# Substitutions at the interface of an antibody Fv with UPF0235 protein FRD01_16450

The target was UPF0235 protein FRD01_16450 from Microvenator marinus.

Target sequence, possibly one domain of the protein: MSVFEAKDGGTLIRVYAAPRASKEAVIGEFDGMLKVAVKAPPVDGAANKAFEKFLGKKLGSPVTLVSGASGRRKVFWVEMDPEDVAARLA

Starting Fv, numbered sequentially along each chain: VH: DVQLVESGGGLVQPGGSRKLSCAASGFTFSSYDMHWVRQAPEMGLEWVAYISSDGSKKYYGDTVKGRFTISRDNPKNTLFLQMTSLRSEDTAMYYCARGRRIAPNLYSPLRYWGQGTSVTVSS VL: NIMLTQSPSSLAVSAGERVTMSCKSTQSVLYTFFALNLLAWYQQKPGQSPKLLIYWASFRHSGVPDRFTGSGSGTDFTLTINSVQPEDLAVYYCHQTYNGWTFGGGTKLEIK

The predicted pose of the binder on its target:
């Protein structure tokens, strides 16, 4: 599957989560997902909020977790065209 | 509404020169890369040339390299193709098309095309 | 240079039939950072400019009907028209942007 998918006037972003990282970054592709690092620990939804915040800041638009709340394989959605999402995450 | 309008085509003799123009409107021209693509009669599409948004990078297809020069005038929203040493095989419909460099070595599809201008190279 | 080979060069089908056509690249067109296949499909109807149909192998451009589906990865790509309509009469071109800009030779679709 592709890292990005057009959906409902926006884009789904398939993420492989790397919490507890030394810095926050988009790292690249892993297993059909975009590997994203955040500093927050993987407890009490803190990492999920950190991913939404990091991606939201990078994209300049609110980002919502759609699936994968308790695992490393997560899907987020943003109301942006896939091409613009790719441009900002590069 | 994105619009691309080519002009400057016509009949030209072999060995001659011709400069094509592409007038752009409906978008911030200086933010986008531009291409020329051609199509000989009854033939497929052939990519001709690329120019980056600021004009600093230019690439050409092997069949036109050394004879054609792509350029742009960003204040005037105009793309150009200077053709020299024209040959019969340069006879084609010439399209301009809008592209974009999304990231280093990541280029967009050609989302918007003009209607084309015809160049005929004939004695 | 990356070469794209399309097959078949032409085909004719009845309205309502399923059509598949192939585009094969001499090299992978996978942009690894985002796992994007940098291959697009264009539709050119008689007397018209080409129009973007599919990009990044499988993304439908805005306004493209759901009957058009792109698939494949790396070097092998397919465009499928699930139930061909009379207005789908066109030549279909694949195009790569991974290294340079190369079009395939086209597949001409006719409706019986």
């Amino acid at each position: 599957m592709s890292v990005f998918e057009a959906k409902d006037g926006g884009t789904l972003i398939r993420v492989y989560a790397a919490p507890r990282a030394s810095k926050e970054a988009v790292i690249g592709e892993f297993d059909g997902m975009l590997k994203v690092a955040v500093k927050a620990p993987p407890v009490d939804g803190a990492a999920n909020k950190a991913f939404e915040k990091f991606l939201g800041k990078k994209l300049g638009s609110p980002v919502t977790l759609v699936s994968g709340a308790s695992g490393r394989r997560k899907v987020f959605w943003v109301e942006m065209d896939p091409e613009d999402v790719a441009a900002r995450l590069a | 509404d994105v619009q691309l309008v080519e002009s400057g085509g016509g009949l030209v003799q072999p060995g001659g020169s011709r400069k094509l123009s592409c007038a752009a409107s409906g978008f911030t021209f200086s933010s986008y890369d531009m291409h020329w693509v051609r199509q000989a009669p009854e033939m497929g599409l052939e990519w001709v040339a690329y120019i980056s948004s600021d004009g600093s990078k230019k690439y050409y297809g092997d069949t036109v390299k050394g004879r054609f020069t792509i350029s742009r005038d960003n204040p005037k929203n105009t793309l150009f193709l200077q053709m020299t040493s024209l040959r019969s095989e340069d006879t084609a419909m010439y399209y301009c098309a809008r592209g974009r460099r999304i990231a280093p070595n990541l280029y967009s599809p050609l989302r918007y095309w003009g209607q084309g201008t015809s160049v005929t190279v004939s004695s | 240079n990356i070469m794209l080979t399309q097959s078949p060069s032409s085909l004719a089908v009845s309205a309502g039939e399923r059509v598949t056509m192939s585009c094969k690249s001499t090299q992978s067109v996978l942009y690894t950072f985002f796992a994007l296949n940098l291959l697009a499909w264009y539709q050119q109807k008689p007397g018209q400019s080409p129009k973007l149909l599919i990009y990044w192998a499988s993304f439908r451009h805005s306004g493209v009907p759901d009957r058009f589906t792109g698939s494949g990865s790396g070097t092998d790509f397919t465009l499928t028209i699930n139930s061909v309509q009379p207005e789908d009469l066109a030549v279909y071109y694949c195009h790569q942007t991974y290294n340079g800009w190369t079009f395939g030779g086209g597949t001409k679709l006719e409706i019986k």

All structures and binding effects described here were computed, and none was measured.

## The target helix and the CDR-L1 loop

The substitution of VL Trp56 to Tyr, in CDR-L2, ranked about level with the starting design. Tryptophan had rested against Pro82 and Glu83 of the target helix. The smaller tyrosine gave up Pro82 but stayed against Glu83 and formed a hydrogen bond to it, while VL Phe34 gained side-chain contact and a backbone hydrogen bond with target Val3. These gains and losses apparently balanced. The starting design remained the template, the best design so far, on which each new variant was built.

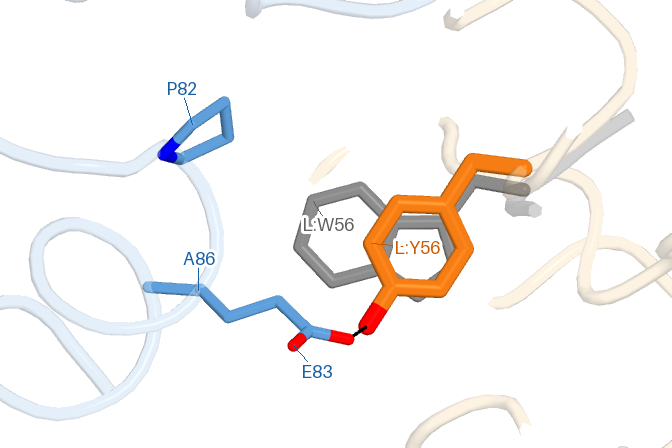
VL Trp56 to Tyr beside target Pro82, Glu83 and Ala86, with the old side chain in gray, the new one in orange and target residues in blue. The close-ups each come from a single predicted structure, whose polar contacts are dashed; some don't hold up in repeat predictions, and the text doesn't count them.

Changing VH Arg100 to Tyr, in CDR-H3, was predicted to weaken binding greatly. Arginine had formed a salt bridge with Asp84 on the target helix, and the variant could not be placed reliably on the target. Tyrosine can donate a hydrogen bond but has no positive charge, which this acidic stretch of helix probably favored.

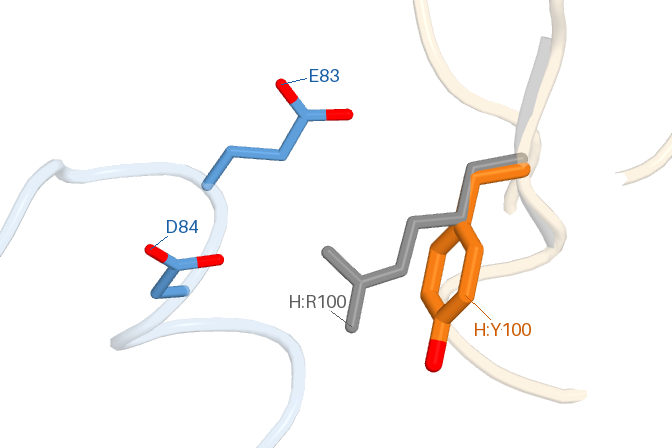
VH Arg100 to Tyr, laid onto the template's pose, with target Glu83 and Asp84.

With VL Phe34 changed to Ile, the Fv was a much poorer predicted binder. This CDR-L1 phenylalanine had occupied a hydrophobic site between target Phe4 and Leu34, on the strands, and Ala86, Leu89 and Ala90, around the end of the helix. No dependable binding mode emerged for the variant. Isoleucine is also nonpolar, but its shorter, branched side chain presumably could not fill the space as a flat ring did.

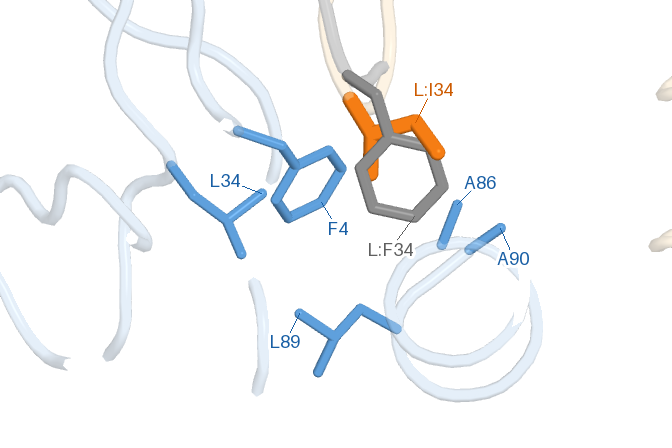
VL Phe34 to Ile among target Phe4, Leu34, Ala86, Leu89 and Ala90.

Nearby in CDR-L1, VL Thr32 to Ile scored far below the template. Threonine had only grazed target Glu29, so direct contact did little to explain why the variant's position on the target became uncertain. The hydroxyl may have helped to shape the loop that presents VL Phe33 and Phe34.

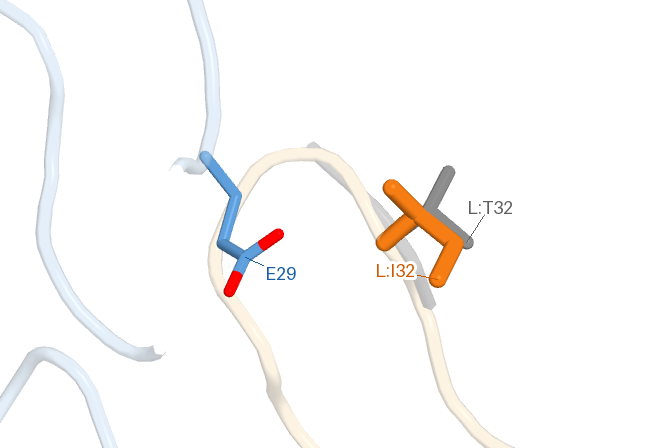
VL Thr32 to Ile near target Glu29.

The variant carrying VL Leu36 to Gln ranked much worse. Leucine in this CDR-L1 position had lain against the ring of target Phe4, whereas the glutamine variant had no well-defined pose. A polar amide is costly to bury without hydrogen-bond partners and was probably a poor substitute for the close nonpolar fit of leucine.

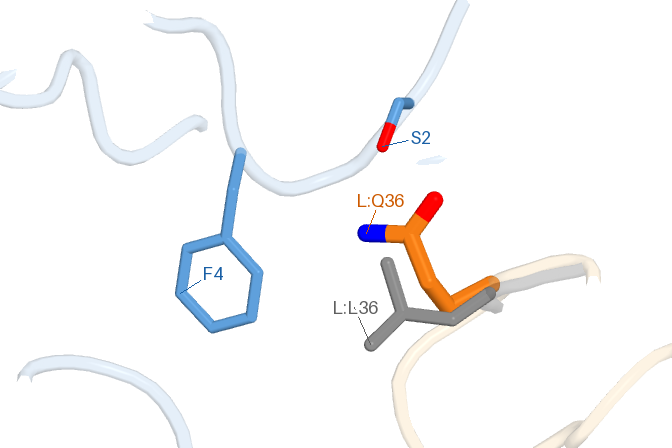
VL Leu36 to Gln, superposed on the template's pose, with target Ser2 and Phe4.

## CDR-H3 and the hydrophobic face of CDR-L1

Replacing VH Arg100 with Leu gave a poorer predicted binder, although the decline was smaller than with tyrosine. Leucine could not reproduce the salt bridge to target Asp84, and the modelled complex was again unreliable. The result suggested that a hydrocarbon side chain could not stand in for the charged tip of arginine.

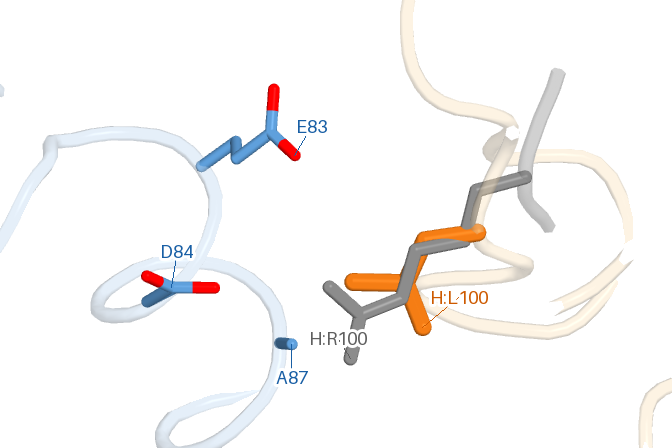
VH Arg100 to Leu beside target Glu83, Asp84 and Ala87.

At the same position, VH Arg100 to His scored well below the template, by a large margin. The variant had no trustworthy pose in which to look for a replacement for the bridge to target Asp84. Histidine is shorter than arginine and mostly uncharged at neutral pH. The tyrosine, leucine and histidine variants together pointed to a need for positive charge with enough reach to meet the carboxylate.

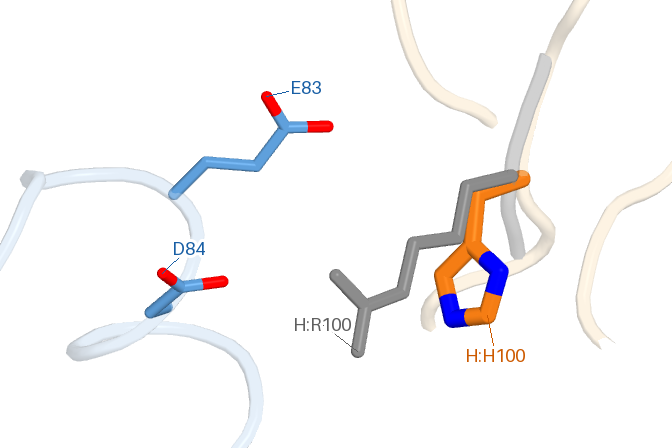
VH Arg100 to His, placed on the template's pose, with target Glu83 and Asp84.

Further along CDR-H3, VH Ala103 to Asp was predicted to weaken binding sharply. Alanine had made only glancing contact with target Ala90, and the aspartate variant did not settle into a clear binding mode. Losing so light a contact hardly accounted for the outcome. More plausibly, a carboxylate was unwelcome beside the nonpolar end of a helix that also carried acidic residues.

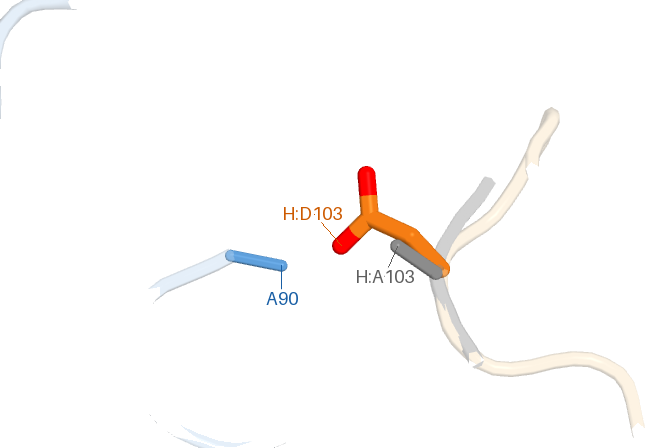
VH Ala103 to Asp, overlaid on the template's pose, near target Ala90.

In CDR-L1, VL Leu36 to Tyr ranked far worse than the template. Leucine's contact with target Phe4 gave way to a complex whose arrangement was uncertain. Aromatic rings often pack well together, but here the longer, rigid, hydroxyl-bearing side chain may not have fitted the space.

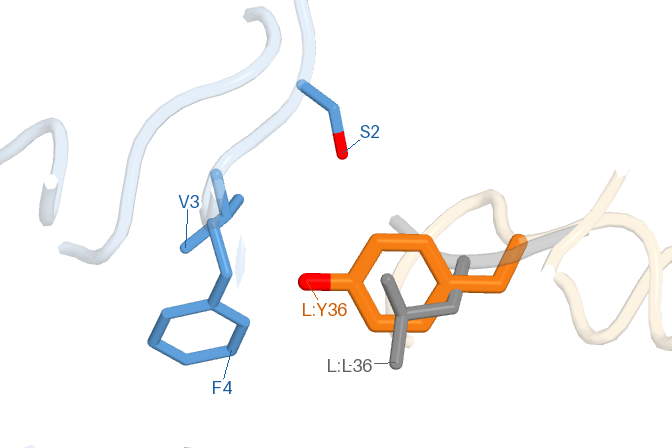
VL Leu36 to Tyr with target Ser2, Val3 and Phe4.

The substitution of VL Leu36 to Trp likewise produced a much poorer predicted binder. No credible pose showed the indole taking over leucine's place against target Phe4. Since a polar residue of similar size and both larger aromatics had all lowered the ranking, the position seemed to call for a side chain that was both compact and nonpolar.

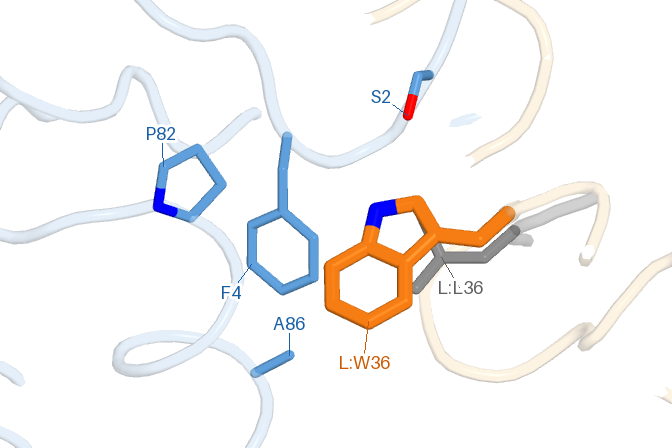
VL Leu36 to Trp, set on the template's pose, with target Ser2, Phe4, Pro82 and Ala86.

Enlarging VL Phe34 to Trp scored far below the template. Phenylalanine had fitted among target Phe4, Leu34, Ala86, Leu89 and Ala90, but the tryptophan variant could not be positioned with any certainty. Taken with the isoleucine result, this implied that the site selected for size and shape, and that hydrophobic or aromatic character alone was insufficient.

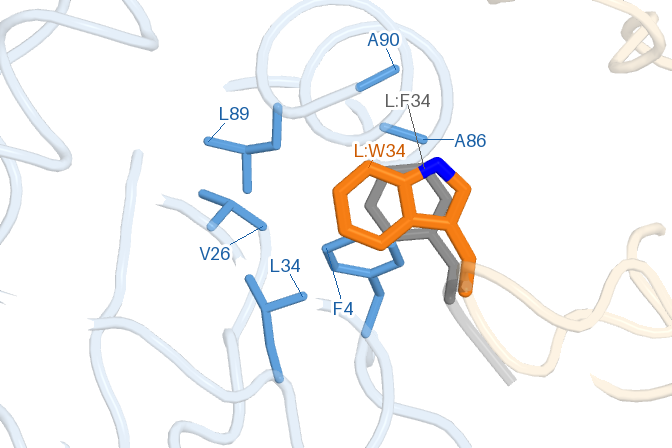
VL Phe34 to Trp among target Phe4, Val26, Leu34, Ala86, Leu89 and Ala90.

Near the base of CDR-H3, VH Leu110 to Met was predicted to strengthen binding greatly, and this variant became the template. Neither leucine nor methionine made consistent contact with the target. Elsewhere, VL Phe34 gained side-chain contact and a backbone hydrogen bond with target Val3, but these had also appeared with VL Trp56 to Tyr without any net benefit. The contacts therefore did not explain the gain. The flexible, unbranched methionine may have acted within the Fv, adjusting the seating of CDR-H3 or the packing between VH and VL.

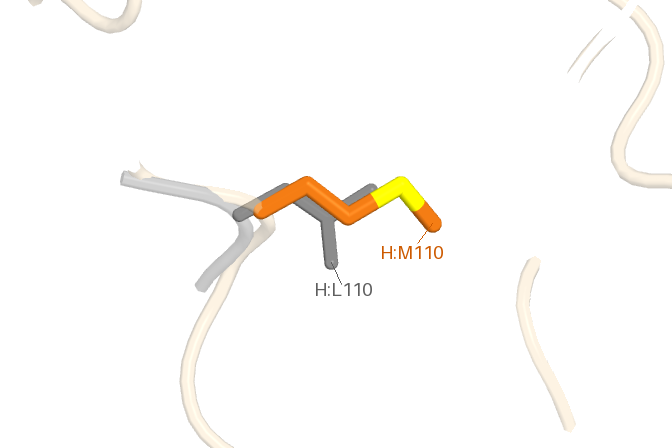
VH Leu110 to Met, with no target residue close enough to be drawn.

## The light chain at the target's N-terminal segment

On the template containing VH Met110, VL Ala35 to Gly left the ranking essentially unchanged and was not retained. In that template, the CDR-L1 alanine had brushed target Met1, Ser2, Val3 and Glu29, and glycine kept only the faint contact with Glu29. VL Phe59 gained contact with target Ser2, while VL Phe34 lost its backbone hydrogen bond to target Val3. Neither the methyl group nor that bond appeared essential.

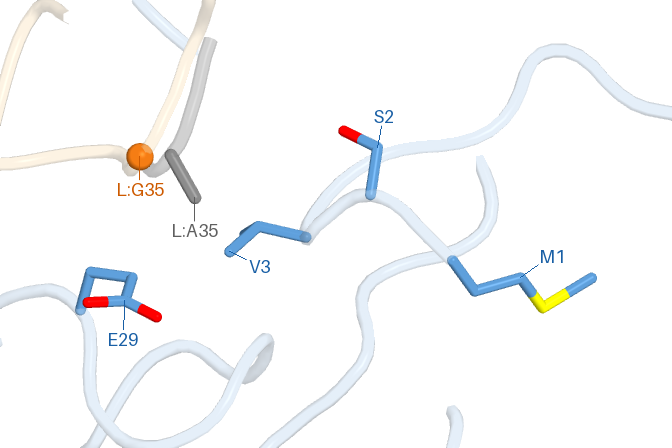
VL Ala35 to Gly with target Met1, Ser2, Val3 and Glu29.

VL Ala35 to Tyr also scored about the same as the template, which was kept. The ring made fuller contact with target Met1, Ser2 and Glu29 than alanine had, yet brought no predicted advantage. Tolerance of both glycine and tyrosine suggested an open position at the rim of the interface, where extra contact with a possibly mobile terminus was worth little.

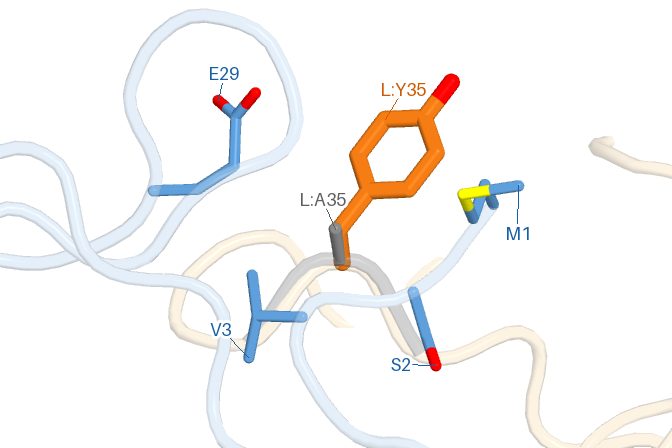
VL Ala35 to Tyr beside target Met1, Ser2, Val3 and Glu29.

Changing VL Phe34 to Asp ranked far worse. In the current template, phenylalanine had contacted target Val3 as well as Phe4, Leu34, Ala86, Leu89 and Ala90, and its backbone had been hydrogen-bonded to Val3. The variant yielded no reliable complex. Like isoleucine and tryptophan, aspartate lacked the shape of the phenyl ring, and it would also have brought a charge into a nonpolar site.

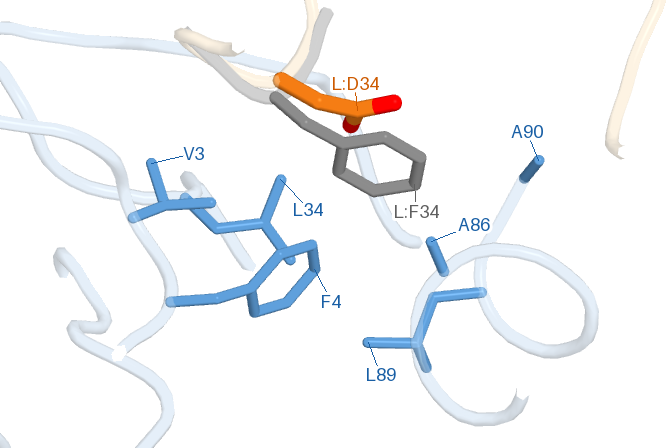
VL Phe34 to Asp, laid onto the template's pose, among target Val3, Phe4, Leu34, Ala86, Leu89 and Ala90.

In CDR-L2, VL Phe59 to Asp made the Fv a much poorer predicted binder. The ring had lain against target Phe4, Glu5 and Pro82, whereas aspartate formed hydrogen bonds with target Ser2, including its backbone. The rest of the interface shifted too. VH Tyr32 gained a hydrogen bond to target Asp84, and VH Arg98 gained salt bridges to target Asp81 and Glu83. Meanwhile, VH Ile102 lost contact with target Glu83, and VL Phe34 lost its interactions with target Val3. The new polar bonds, which would compete with water, apparently could not make up for the lost packing.

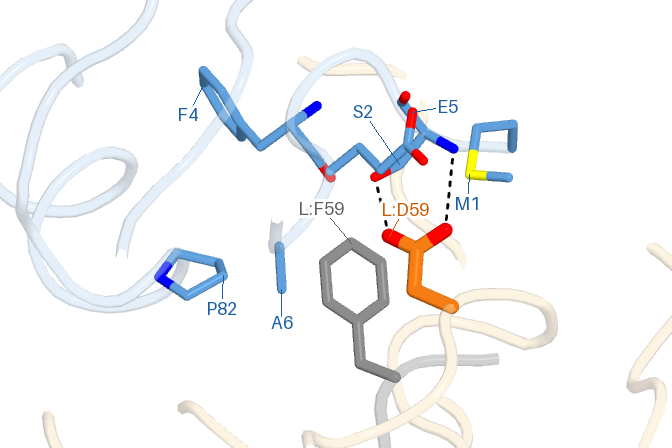
VL Phe59 to Asp with target Met1, Ser2, Phe4, Glu5, Ala6 and Pro82.

## CDR-H3 and CDR-L2 around the helix

The CDR-H3 substitution VH Leu106 to Phe scored above the template and was carried forward together with VH Met110. Leucine had scarcely reached target Ala86, whereas phenylalanine rested firmly against it. VL Phe33 also gained contact with target Ala90, and VL Phe59 with target Ser2, although VL Phe34 lost its backbone hydrogen bond to target Val3. The small alanine probably left room on the helix surface for a broad ring, allowing closer nonpolar packing.

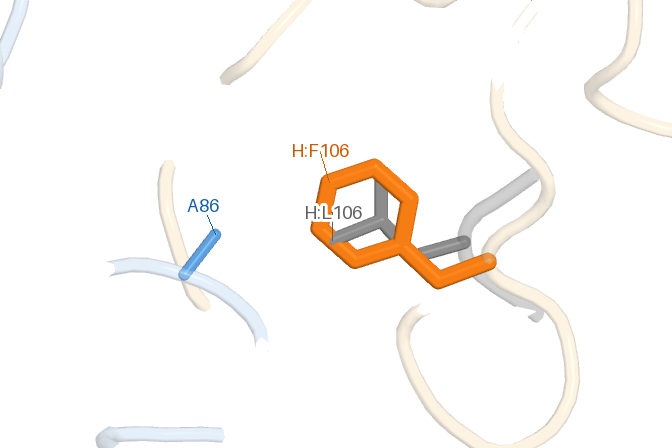
VH Leu106 to Phe beside target Ala86.

On this template, VL Phe59 to Leu was predicted to weaken binding severely. Phenylalanine had spanned target Ser2, Phe4 and Pro82, and with leucine the pose became uncertain. Both a charged and an aliphatic replacement had now ranked far worse, suggesting that the flat aromatic face itself mattered, as it often does against phenylalanine and proline rings.

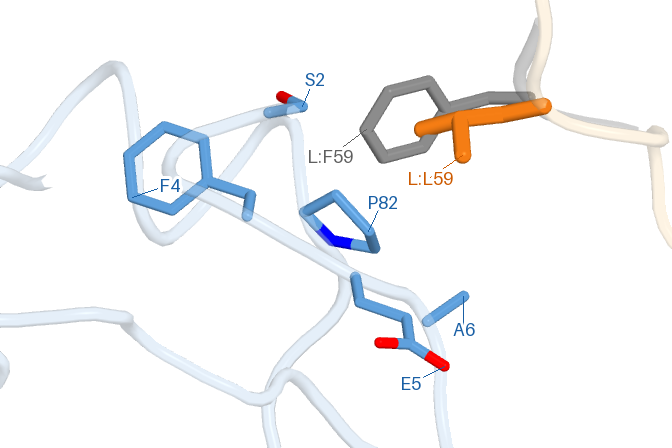
VL Phe59 to Leu, superposed on the template's pose, with target Ser2, Phe4, Glu5, Ala6 and Pro82.

## The assembled interface

The best design overall combined VH Leu110 to Met with VH Leu106 to Phe and left VL unchanged. It ranked far better than the starting design, and its interface was predicted with confidence.

Final sequence: VH: DVQLVESGGGLVQPGGSRKLSCAASGFTFSSYDMHWVRQAPEMGLEWVAYISSDGSKKYYGDTVKGRFTISRDNPKNTLFLQMTSLRSEDTAMYYCARGRRIAPNFYSPMRYWGQGTSVTVSS VL: NIMLTQSPSSLAVSAGERVTMSCKSTQSVLYTFFALNLLAWYQQKPGQSPKLLIYWASFRHSGVPDRFTGSGSGTDFTLTINSVQPEDLAVYYCHQTYNGWTFGGGTKLEIK

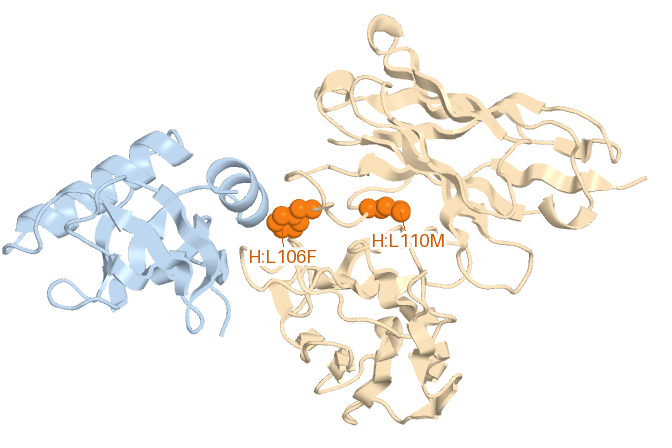
The whole final complex, with the target in pale blue, the Fv in pale orange and the side chains that differ from the start as orange spheres.

## What the target wants from a binder

The predictions favored closely fitted hydrophobic side chains on the surface between the target's strands and helix. Phenylalanine was preferred at VL 34, in the site formed by target Val3, Phe4, Leu34, Ala86, Leu89 and Ala90, and at VL 59, against target Phe4 and Pro82. VL 36 favored a compact leucine beside target Phe4. VL Phe33 covered target Val26, Ile27, Gly28 and Ala90 and shared a backbone hydrogen bond with target Glu29, although it was never varied.

Along the helix, the predictions favored arginine at VH 100 opposite target Asp84 and phenylalanine at VH 106 over target Ala86. VH Arg111 paired with target Glu83, and VH Ile102 lay against target Glu83, Ala86 and Ala87, but neither was tested by substitution. Methionine was strongly favored over leucine at VH 110, presumably through an indirect effect. VL 56 accepted tryptophan or tyrosine, and VL 35 accepted glycine, alanine or tyrosine.

On these predictions, a design should avoid removing the charge at VH 100, placing aspartate at VH 103, VL 34 or VL 59, or putting polar or bulky residues at VL 36. Even nonpolar replacements were disfavored for VL Phe34 and Phe59, as was isoleucine for VL Thr32. Added hydrogen bonds and salt bridges did not appear to compensate for the loss of a well-fitted ring.